# Nanobody mutations against a FeS cluster biogenesis domain

The starting design is a 124-residue nanobody that sits with its CDR3 along a strand of the target, a FeS cluster biogenesis domain-containing protein from Gammaproteobacteria. All structures and effects on binding here are a model's predictions, presumably reasonable but not measured.

Target: MISLTPEAAEHILDSAKQGNMANMPLRVAVTRREDGSFHYALGFDDIDRQDDHKFESEGIQIVVAPQSMELLTGTIIDYVDLDGSKEIIFINPNDPAQQ

Starting design: QVKLEESGGGLVQAGGSLRLSCAASERSFSEYAAAWFRQAPGAEREFVAVIRSKDGGTYYADSVKGRFTISRDNAKVTVYLQMNNLKREDTAVYFCAVAPADMRYFFVDVPDYWGQGTQVTVSS

Folding the sequences together gives this model.
Amino acid sequence: MISLTPEAAEHILDSAKQGNMANMPLRVAVTRREDGSFHYALGFDDIDRQDDHKFESEGIQIVVAPQSMELLTGTIIDYVDLDGSKEIIFINPNDPAQQ
Amino acid sequence: QVKLEESGGGLVQAGGSLRLSCAASERSFSEYAAAWFRQAPGAEREFVAVIRSKDGGTYYADSVKGRFTISRDNAKVTVYLQMNNLKREDTAVYFCAVAPADMRYFFVDVPDYWGQGTQVTVSS
């Protein structure tokens, strides 16, 4: 299961409205780099993929490819102020850097 | 660790053209969606263009559609941005990014594979 905080959802919805992407699902992706660190991506995707895992959080449809799902289970996506600048963060129990 | 290096920026007169390049160090580059973003002084970084890995589909911000073309050469592990009919509003630092999935839009405030950027300055 992957979830958004209300703060993250608000930011994502604002971006979708500005870009005329309000009807597109949010794609969440991760892969493991050669050094073991996680490479995250977040975006809007209008390609329908039959084997995607699909979720809804805070009114936003979320899609995740099967190969990313193992690395993303239990992730919370938040939007926080870090050192004076707001950033999306991934709170992910599977990420070695977060243990 | 994947490293991205942008090049090809510079000073150009309005109406002119530039071609930006983004070289990646990772050979699996052909499996990634690649995108260009830009950031003008005092502004947020904004999406410019994306090229998908699986279907080769391209998408552009409305402000550049018809003037800019994104392409890739997987043999050279390189993504290009051909910028034609440049306007003063196109002045920005241009950044290349890659993601492990095809996406029409990448959020700029997510840590990812980012290069150092290349400055494009369009004079009147």
């Amino acid at each position: 299961m992957i979830s958004l905080t209300p703060e993250a959802a608000e930011h994502i919805l604002d971006s979708a409205k500005q870009g005329n992407m309000a009807n597109m699902p949010l794609r969440v992706a991760v892969t493991r780099r050669e050094d073991g660190s996680f490479h995250y991506a977040l975006g809007f995707d209008d390609i329908d993929r039959q084997d995607d895992h699909k979720f809804e959080s805070e009114g936003i449809q979320i899609v995740v490819a099967p190969q990313s799902m193992e690395l993303l289970t239990g992730t919370i996506i938040d939007y926080v102020d870090l050192d004076g600048s707001k950033e999306i963060i991934f709170i992910n129990p599977n990420d070695p850097a977060q243990q | 660790q994947v490293k991205l290096e942008e090049s090809g920026g510079g000073l150009v007169q309005a109406g002119g053209s530039l071609r930006l390049s983004c070289a990646a160090s990772e050979r699996s580059f052909s499996e990634y969606a690649a995108a260009w973003f830009r950031q003008a002084p005092g502004a947020e970084r904004e999406f410019v263009a994306v090229i998908r890995s699986k279907d080769g589909g391209t998408y552009y911000a409305d402000s550049v559609k018809g003037r800019f073309t994104i392409s890739r050469d997987n043999a050279k592990v390189t993504v290009y941005l051909q910028m034609n009919n440049l306007k003063r509003e196109d002045t920005a630092v241009y950044f290349c990014a890659v993601a492990p999935a095809d996406m029409r839009y990448f959020f700029v405030d997510v840590p990812d594979y980012w290069g150092q950027g290349t400055q494009v300055t369009v004079s009147s």

Numbering is sequential along each chain, with no antibody scheme. The binder's R104, Y105 and F107 form backbone hydrogen bonds with the target strand at F44 and L42. The ring of F107 lies among target residues including I12, L26, L42, F44 and I88, while the binder's V110 covers Y40, L42, I88 and F90. From CDR2, R52 forms salt bridges with the target's D45 and D46. Mutated positions always belong to the binder, and each mutant is built on and compared with the running best.

Mutant 1. D to H at position 109, in CDR3, makes the modelled interaction weaker. D109 hydrogen-bonds to the target's H11 and pairs with the backbone of I88. The mutant cannot be placed reliably, so its contacts are unknown, but a ring may be a poor substitute for the small acid in this arrangement.

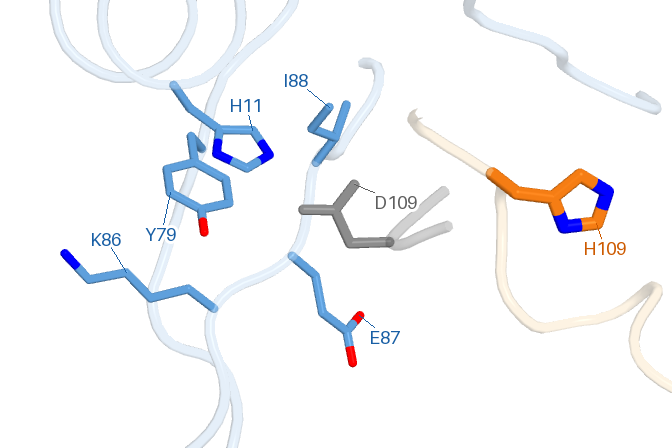
D to H at 109, laid onto the earlier pose, with the old side chain gray, the new one orange and target residues including H11 and I88 blue. The close-ups each come from a single predicted structure, whose polar contacts are dashed; the text goes by what most predictions agree on, which may be fewer bonds.

Mutant 2. Y to F at position 105, F to N at 106, F to L at 107 and V to A at 110 leave the modelled interaction much weaker. No dependable pose emerges. Shrinking F107 and V110 takes nonpolar bulk away from the target's L42 and I88, a plausible cost, though no mutation is isolated.

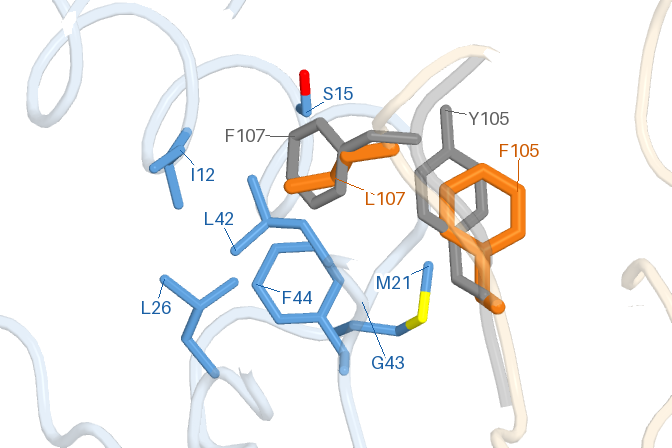
F to L at 107 and Y to F at 105, with target I12, M21, L42 and F44.

Mutant 3. With P to T at position 100, M to I at 103 and D to N at 112, the modelled interaction gets much weaker. P100 rests against the target's A29 to T31, M103 lies over R27 and A41 to G43, and D112 meets H39. Losing proline's rigidity or methionine's reach could matter, but the new placement is too uncertain to tell.

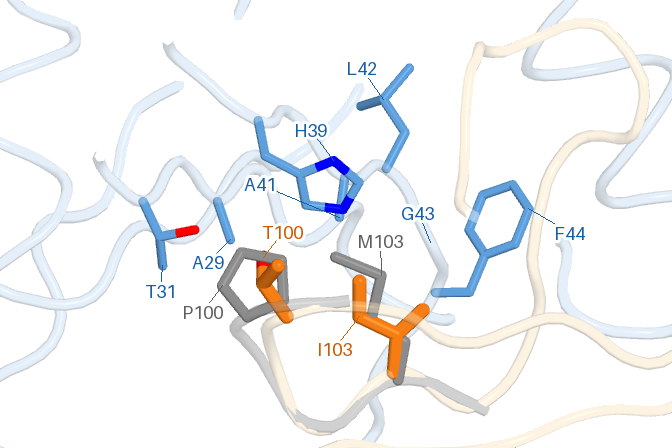
M to I at 103 and P to T at 100, with target A29, T31, A41 and L42.

Mutant 4. P to K at position 100, R to A at 104, Y to F at 105 and D to I at 109 weaken the modelled interaction. Alanine cannot keep the salt bridge from R104 to the target's D46, nor isoleucine the side-chain hydrogen bond to H11. Without a trustworthy pose, neither loss can be singled out.

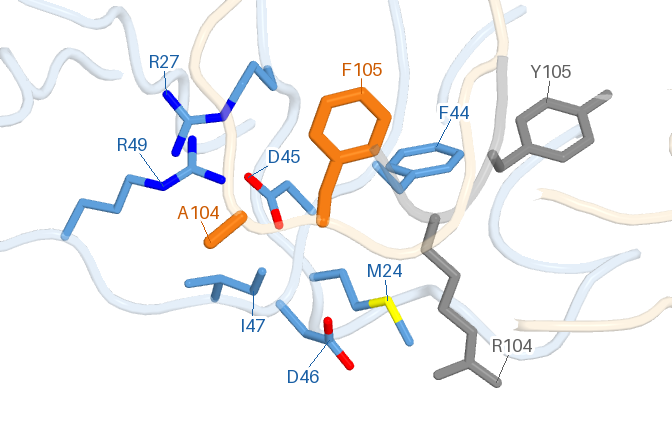
Y to F at 105 and R to A at 104, laid onto the earlier pose, with target M24, F44 and D46.

Mutant 5. After V to S at position 110, the modelled interaction is weaker. Valine suits the largely nonpolar surface of the target's Y40, L42, I88 and F90. The mutant finds no clear pose, which suggests that, with the rest of the loop unchanged, a small polar side chain cannot replace that cover.

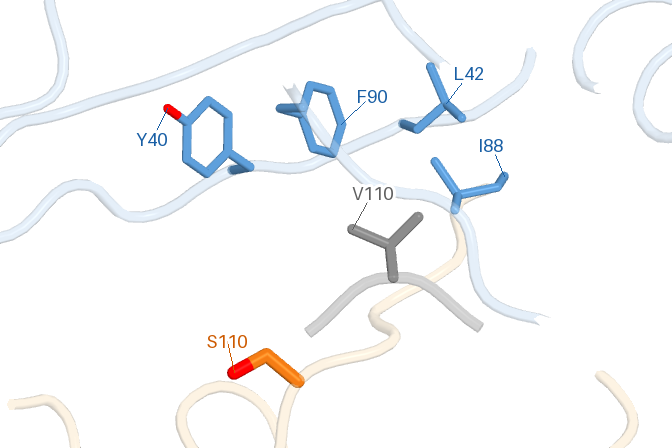
V to S at 110, laid onto the earlier pose, with target Y40, L42, I88 and F90.

Mutant 6. A to N at position 99 gives a weaker modelled interaction. A99 only grazes the target's H39 and A41. The larger amide may crowd the loop, but the mutant's position is uncertain and the contacts offer no explanation.

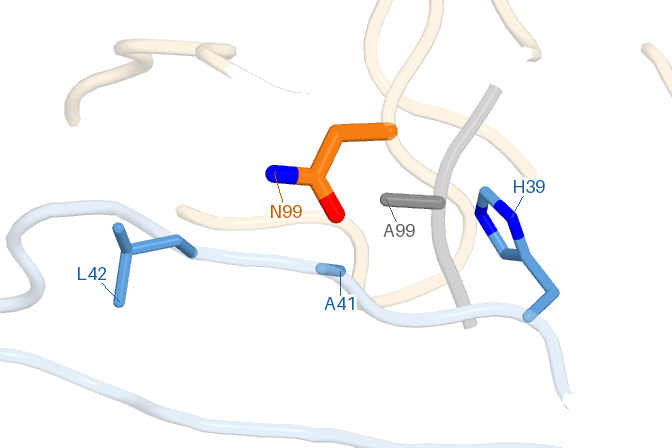
A to N at 99, with target H39, A41 and L42.

Mutant 7. The modelled interaction gets much weaker with P to K at position 100 and F to I at 106. Lysine replaces a rigid ring lying against the target's A29 to T31, while F106 only brushes L42 and G43. The loop's shape may suffer, but there is no reliable pose to show it.

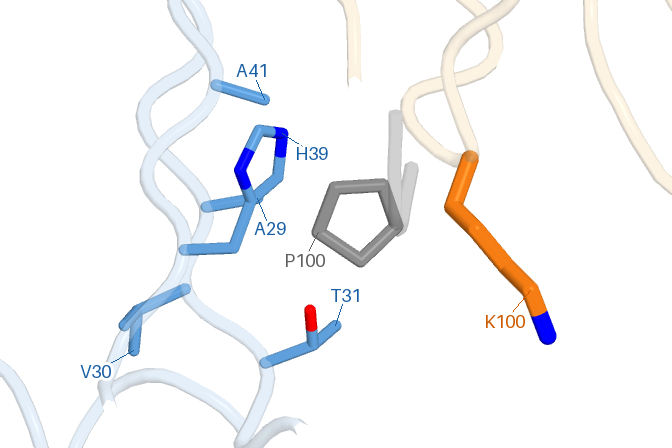
P to K at 100, with target A29, V30, T31 and H39.

Mutant 8. Y to W at position 105 and F to L at 106 make the modelled interaction weaker, and the starting design remains the running best. Y105 fits against the target's M21 and F44, where tryptophan may be too large. The binder's placement is unresolved, and the change at 106 could equally be responsible.

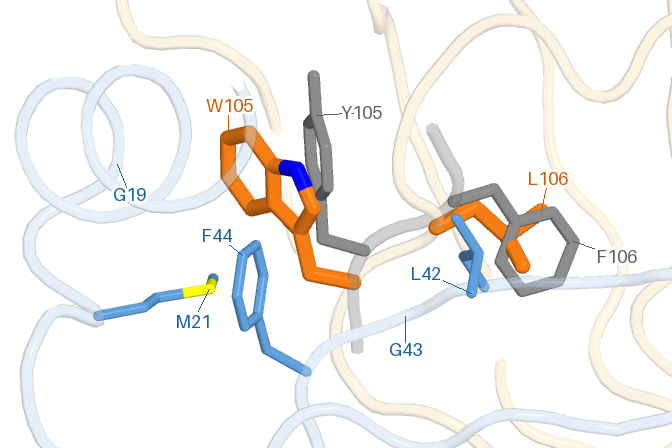
Y to W at 105 and F to L at 106, with target M21, L42 and F44.

Mutant 9. With P to K at position 100, R to A at 104 and V to S at 110, the modelled interaction gets stronger, and this becomes the running best. The pose shifts. K100 has no lasting contact with the target, and A104 gives up the salt bridge to D46 but keeps its backbone bond to F44. S110 leaves I88 and F90 to lie against A41 and hydrogen-bond with H39 and the backbone of L42. The binder's Y59 now bonds to D46, and the backbone of P111 to H39. Since serine at 110 alone weakens the modelled interaction, the gain appears to depend on the combination and its new pose.

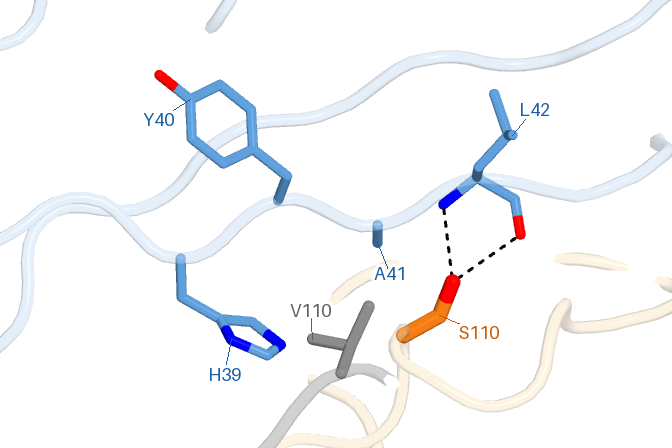
V to S at 110, with the old binder laid onto the new pose and target H39 to L42 drawn.

Mutant 10. S to F at position 110 makes the modelled interaction much weaker. Phenylalanine has no hydroxyl to offer the backbone of the target's L42 and is probably too bulky so close to the strand. The mutant has no well-defined pose.

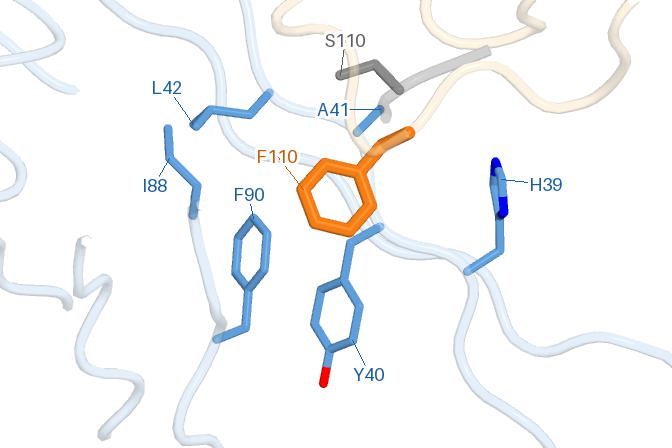
S to F at 110, with target H39, A41, L42 and F90.

Mutant 11. A to E at position 101 strengthens the modelled interaction and is carried forward. Alanine hardly reaches the target's A29 and A41, whereas glutamate lies along R27, A29 and A41 and forms a salt bridge with R49. Its length and charge seem well matched to this arginine-bearing patch. Elsewhere, the binder's framework residue D62 gains a backbone bond to the target's Q18, and P111 loses its bond to H39.

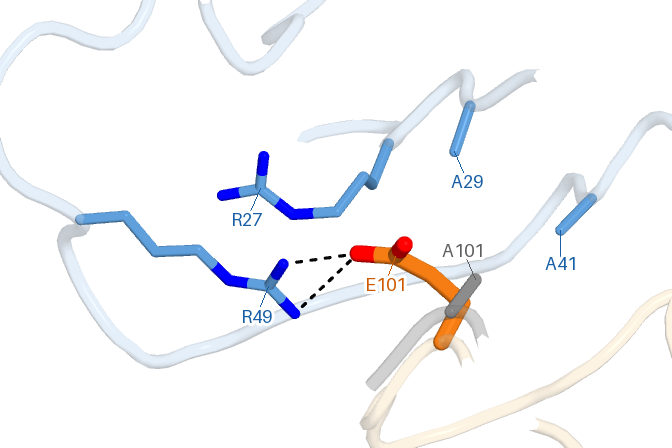
A to E at 101, with target R27, A29, A41 and R49.

Mutant 12. S to W at position 53, Y to F at 105, S to G at 110 and P to A at 111 give a much weaker modelled interaction. Position 53 stays clear of the target, F105 keeps tyrosine's contacts, and 111 remains marginal. G110 loses serine's hydrogen bonds to the target's H39 and L42, the likeliest cost, though it is not isolated. The binder's D112 gains a bond to H39, while M103 leaves A41.

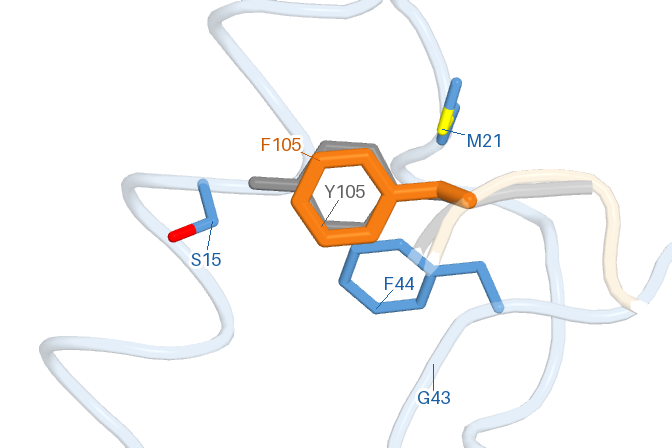
Y to F at 105, with target S15, M21, G43 and F44.

Mutant 13. Y to F at position 59, in CDR2, and D to H at 109 leave the modelled interaction much weaker. Without its hydroxyl, residue 59 loses the hydrogen bond to the target's D46 and touches only M21. D109 makes little contact in the shifted pose, and H109 merely skims Y40, E87 and I88. The binder also loses the salt bridge from R52 to D45 and the bond from D62 to Q18, apparently with nothing to compensate.

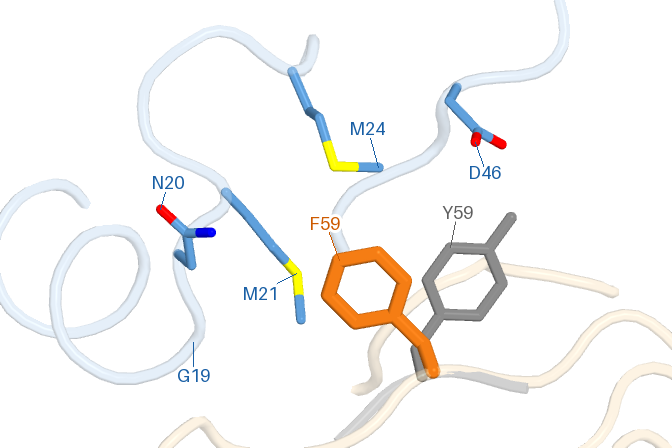
Y to F at 59, with target M21, M24 and D46.

Mutant 14. After E to D at position 101 and S to N at 110, the modelled interaction is much weaker. The shorter acid touches only the target's A41 and loses the salt bridge to R49. N110 still bonds to the backbone of L42 but no longer to H39, and the binder's F107 loses its backbone bond to L42 and its contact with I88. Too little reach at 101, too much bulk at 110, or both could explain this.

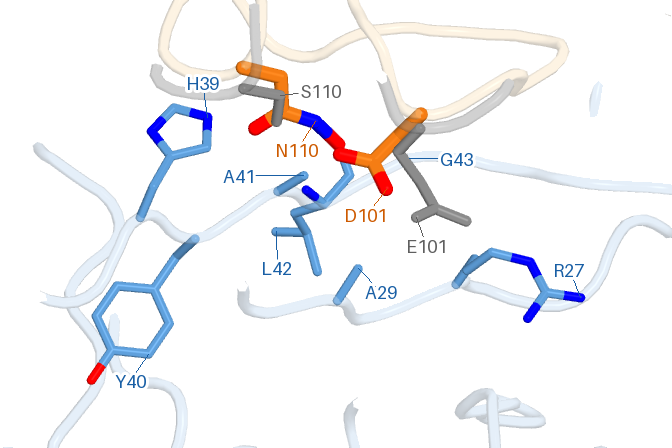
S to N at 110 and E to D at 101, with target R27, H39, A41 and L42.

Mutant 15. Y to F at positions 59 and 105, D to H at 109 and P to A at 111 make the modelled interaction stronger, giving a new running best. F59 again lacks the bond to the target's D46 but rests on M24, and F105 holds M21 and F44 as before. H109 now settles against L42, I88 and F90, while A111 stays peripheral. The binder's K54 gains contact with I47, D112 bonds to H39, and M103 leaves A41. The only differences from mutant 13 are at 105 and 111, so one or both may let the loop seat differently, although the same pair is present in the much weaker mutant 12.

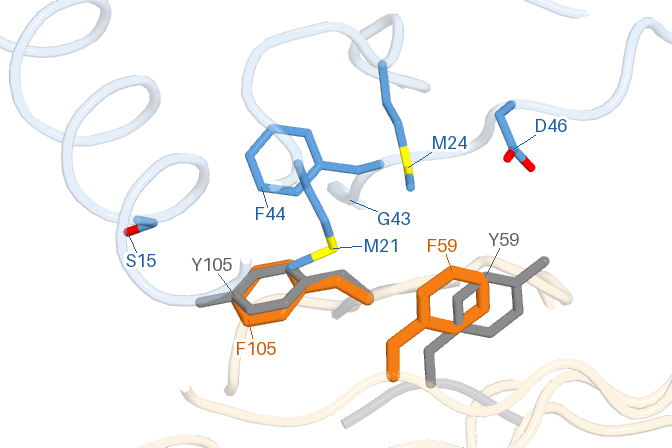
Y to F at 105 and at 59, with target M21, M24, F44 and D46.

Mutant 16. The modelled interaction gets stronger with H to N at position 109 and D to N at 112, and both are kept. N109 trades contact with the target's L42, I88 and F90 for a hydrogen bond to the backbone of Y40. N112 holds H39 as aspartate does, without the charge. Neutral amides seem to suit this end of the strand, though the two effects cannot be separated.

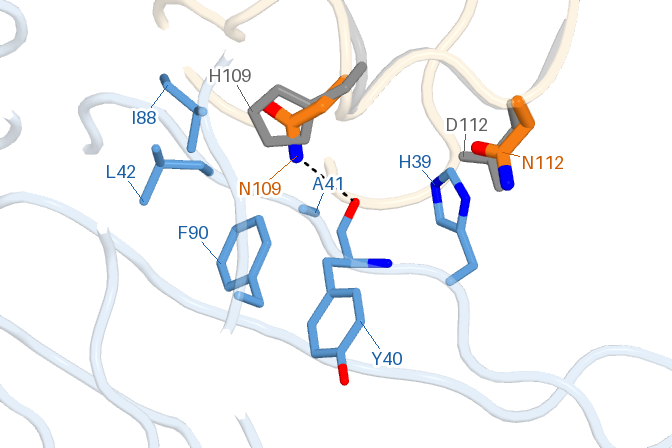
H to N at 109 and D to N at 112, with target H39, Y40, L42 and I88.

Mutant 17. N to T at position 112 weakens the modelled interaction. Asparagine lies against the target's H39 and hydrogen-bonds to it, whereas threonine scarcely makes contact. The shorter, branched side chain probably cannot reach.

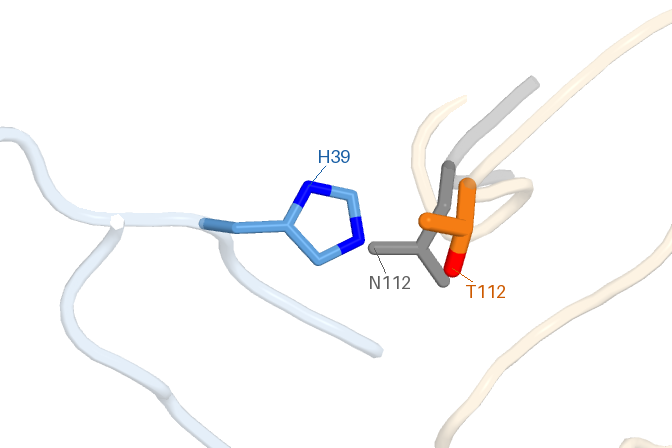
N to T at 112, with target H39.

Mutant 18. With A to V at position 104, F to R at 105, F to G at 106 and N to Y at 109, the modelled interaction gets much weaker. No credible pose remains. Arginine brings charge to the target's nonpolar M21 and F44, glycine may loosen the loop, and tyrosine replaces the amide bonded to Y40. Any of these, or the branching at 104, could contribute.

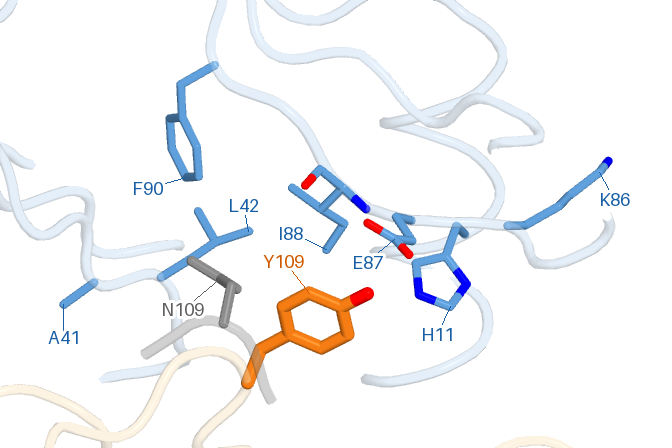
N to Y at 109, laid onto the earlier pose, with target H11, L42, I88 and F90.

Mutant 16 is the best design overall. Its modelled interaction is much stronger than that of the starting design, and its interface is predicted with confidence. It carries F59, K100, E101, A104, F105, N109, S110, A111 and N112.

Final design: QVKLEESGGGLVQAGGSLRLSCAASERSFSEYAAAWFRQAPGAEREFVAVIRSKDGGTFYADSVKGRFTISRDNAKVTVYLQMNNLKREDTAVYFCAVAKEDMAFFFVNSANYWGQGTQVTVSS

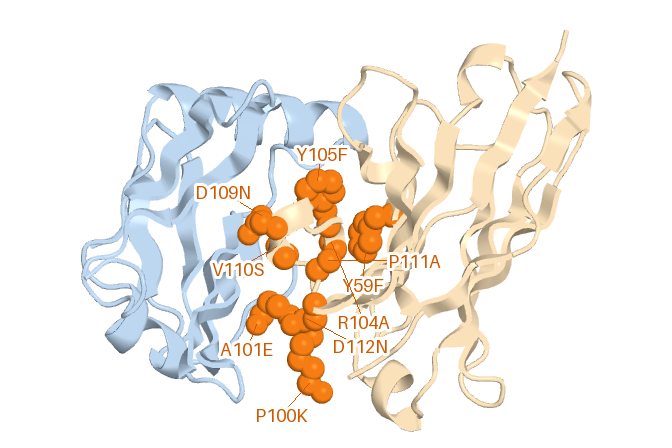
The final complex, with the target pale blue, the binder pale orange and side chains that differ from the start as orange spheres.

The predictions favor a CDR3 that follows the target strand from H39 to F44, with backbone bonds from binder positions 104, 105 and 107. Nonpolar side chains fill the surface alongside: M103 over R27 and L42, an aromatic ring at 105 against M21 and F44, and F107 among I12, L42, F44 and I88. Toward H39, small polar residues are favored, with serine at 110 and asparagine at 109 and 112. Around the target's charged loop, the preferred arrangement has glutamate at 101 reaching R49 and the binder's R52 pairing with D45 and D46.

In the final pose, the predictions argue against bulk at 110 and against threonine at 112. Glycine at 110, a shorter acid at 101 and any replacement of F106 also appear only in mutants with weaker modelled interactions, though never as lone changes. Context matters throughout: serine at 110 and histidine at 109 each weaken the modelled interaction alone, yet each belongs to a combination that strengthens it.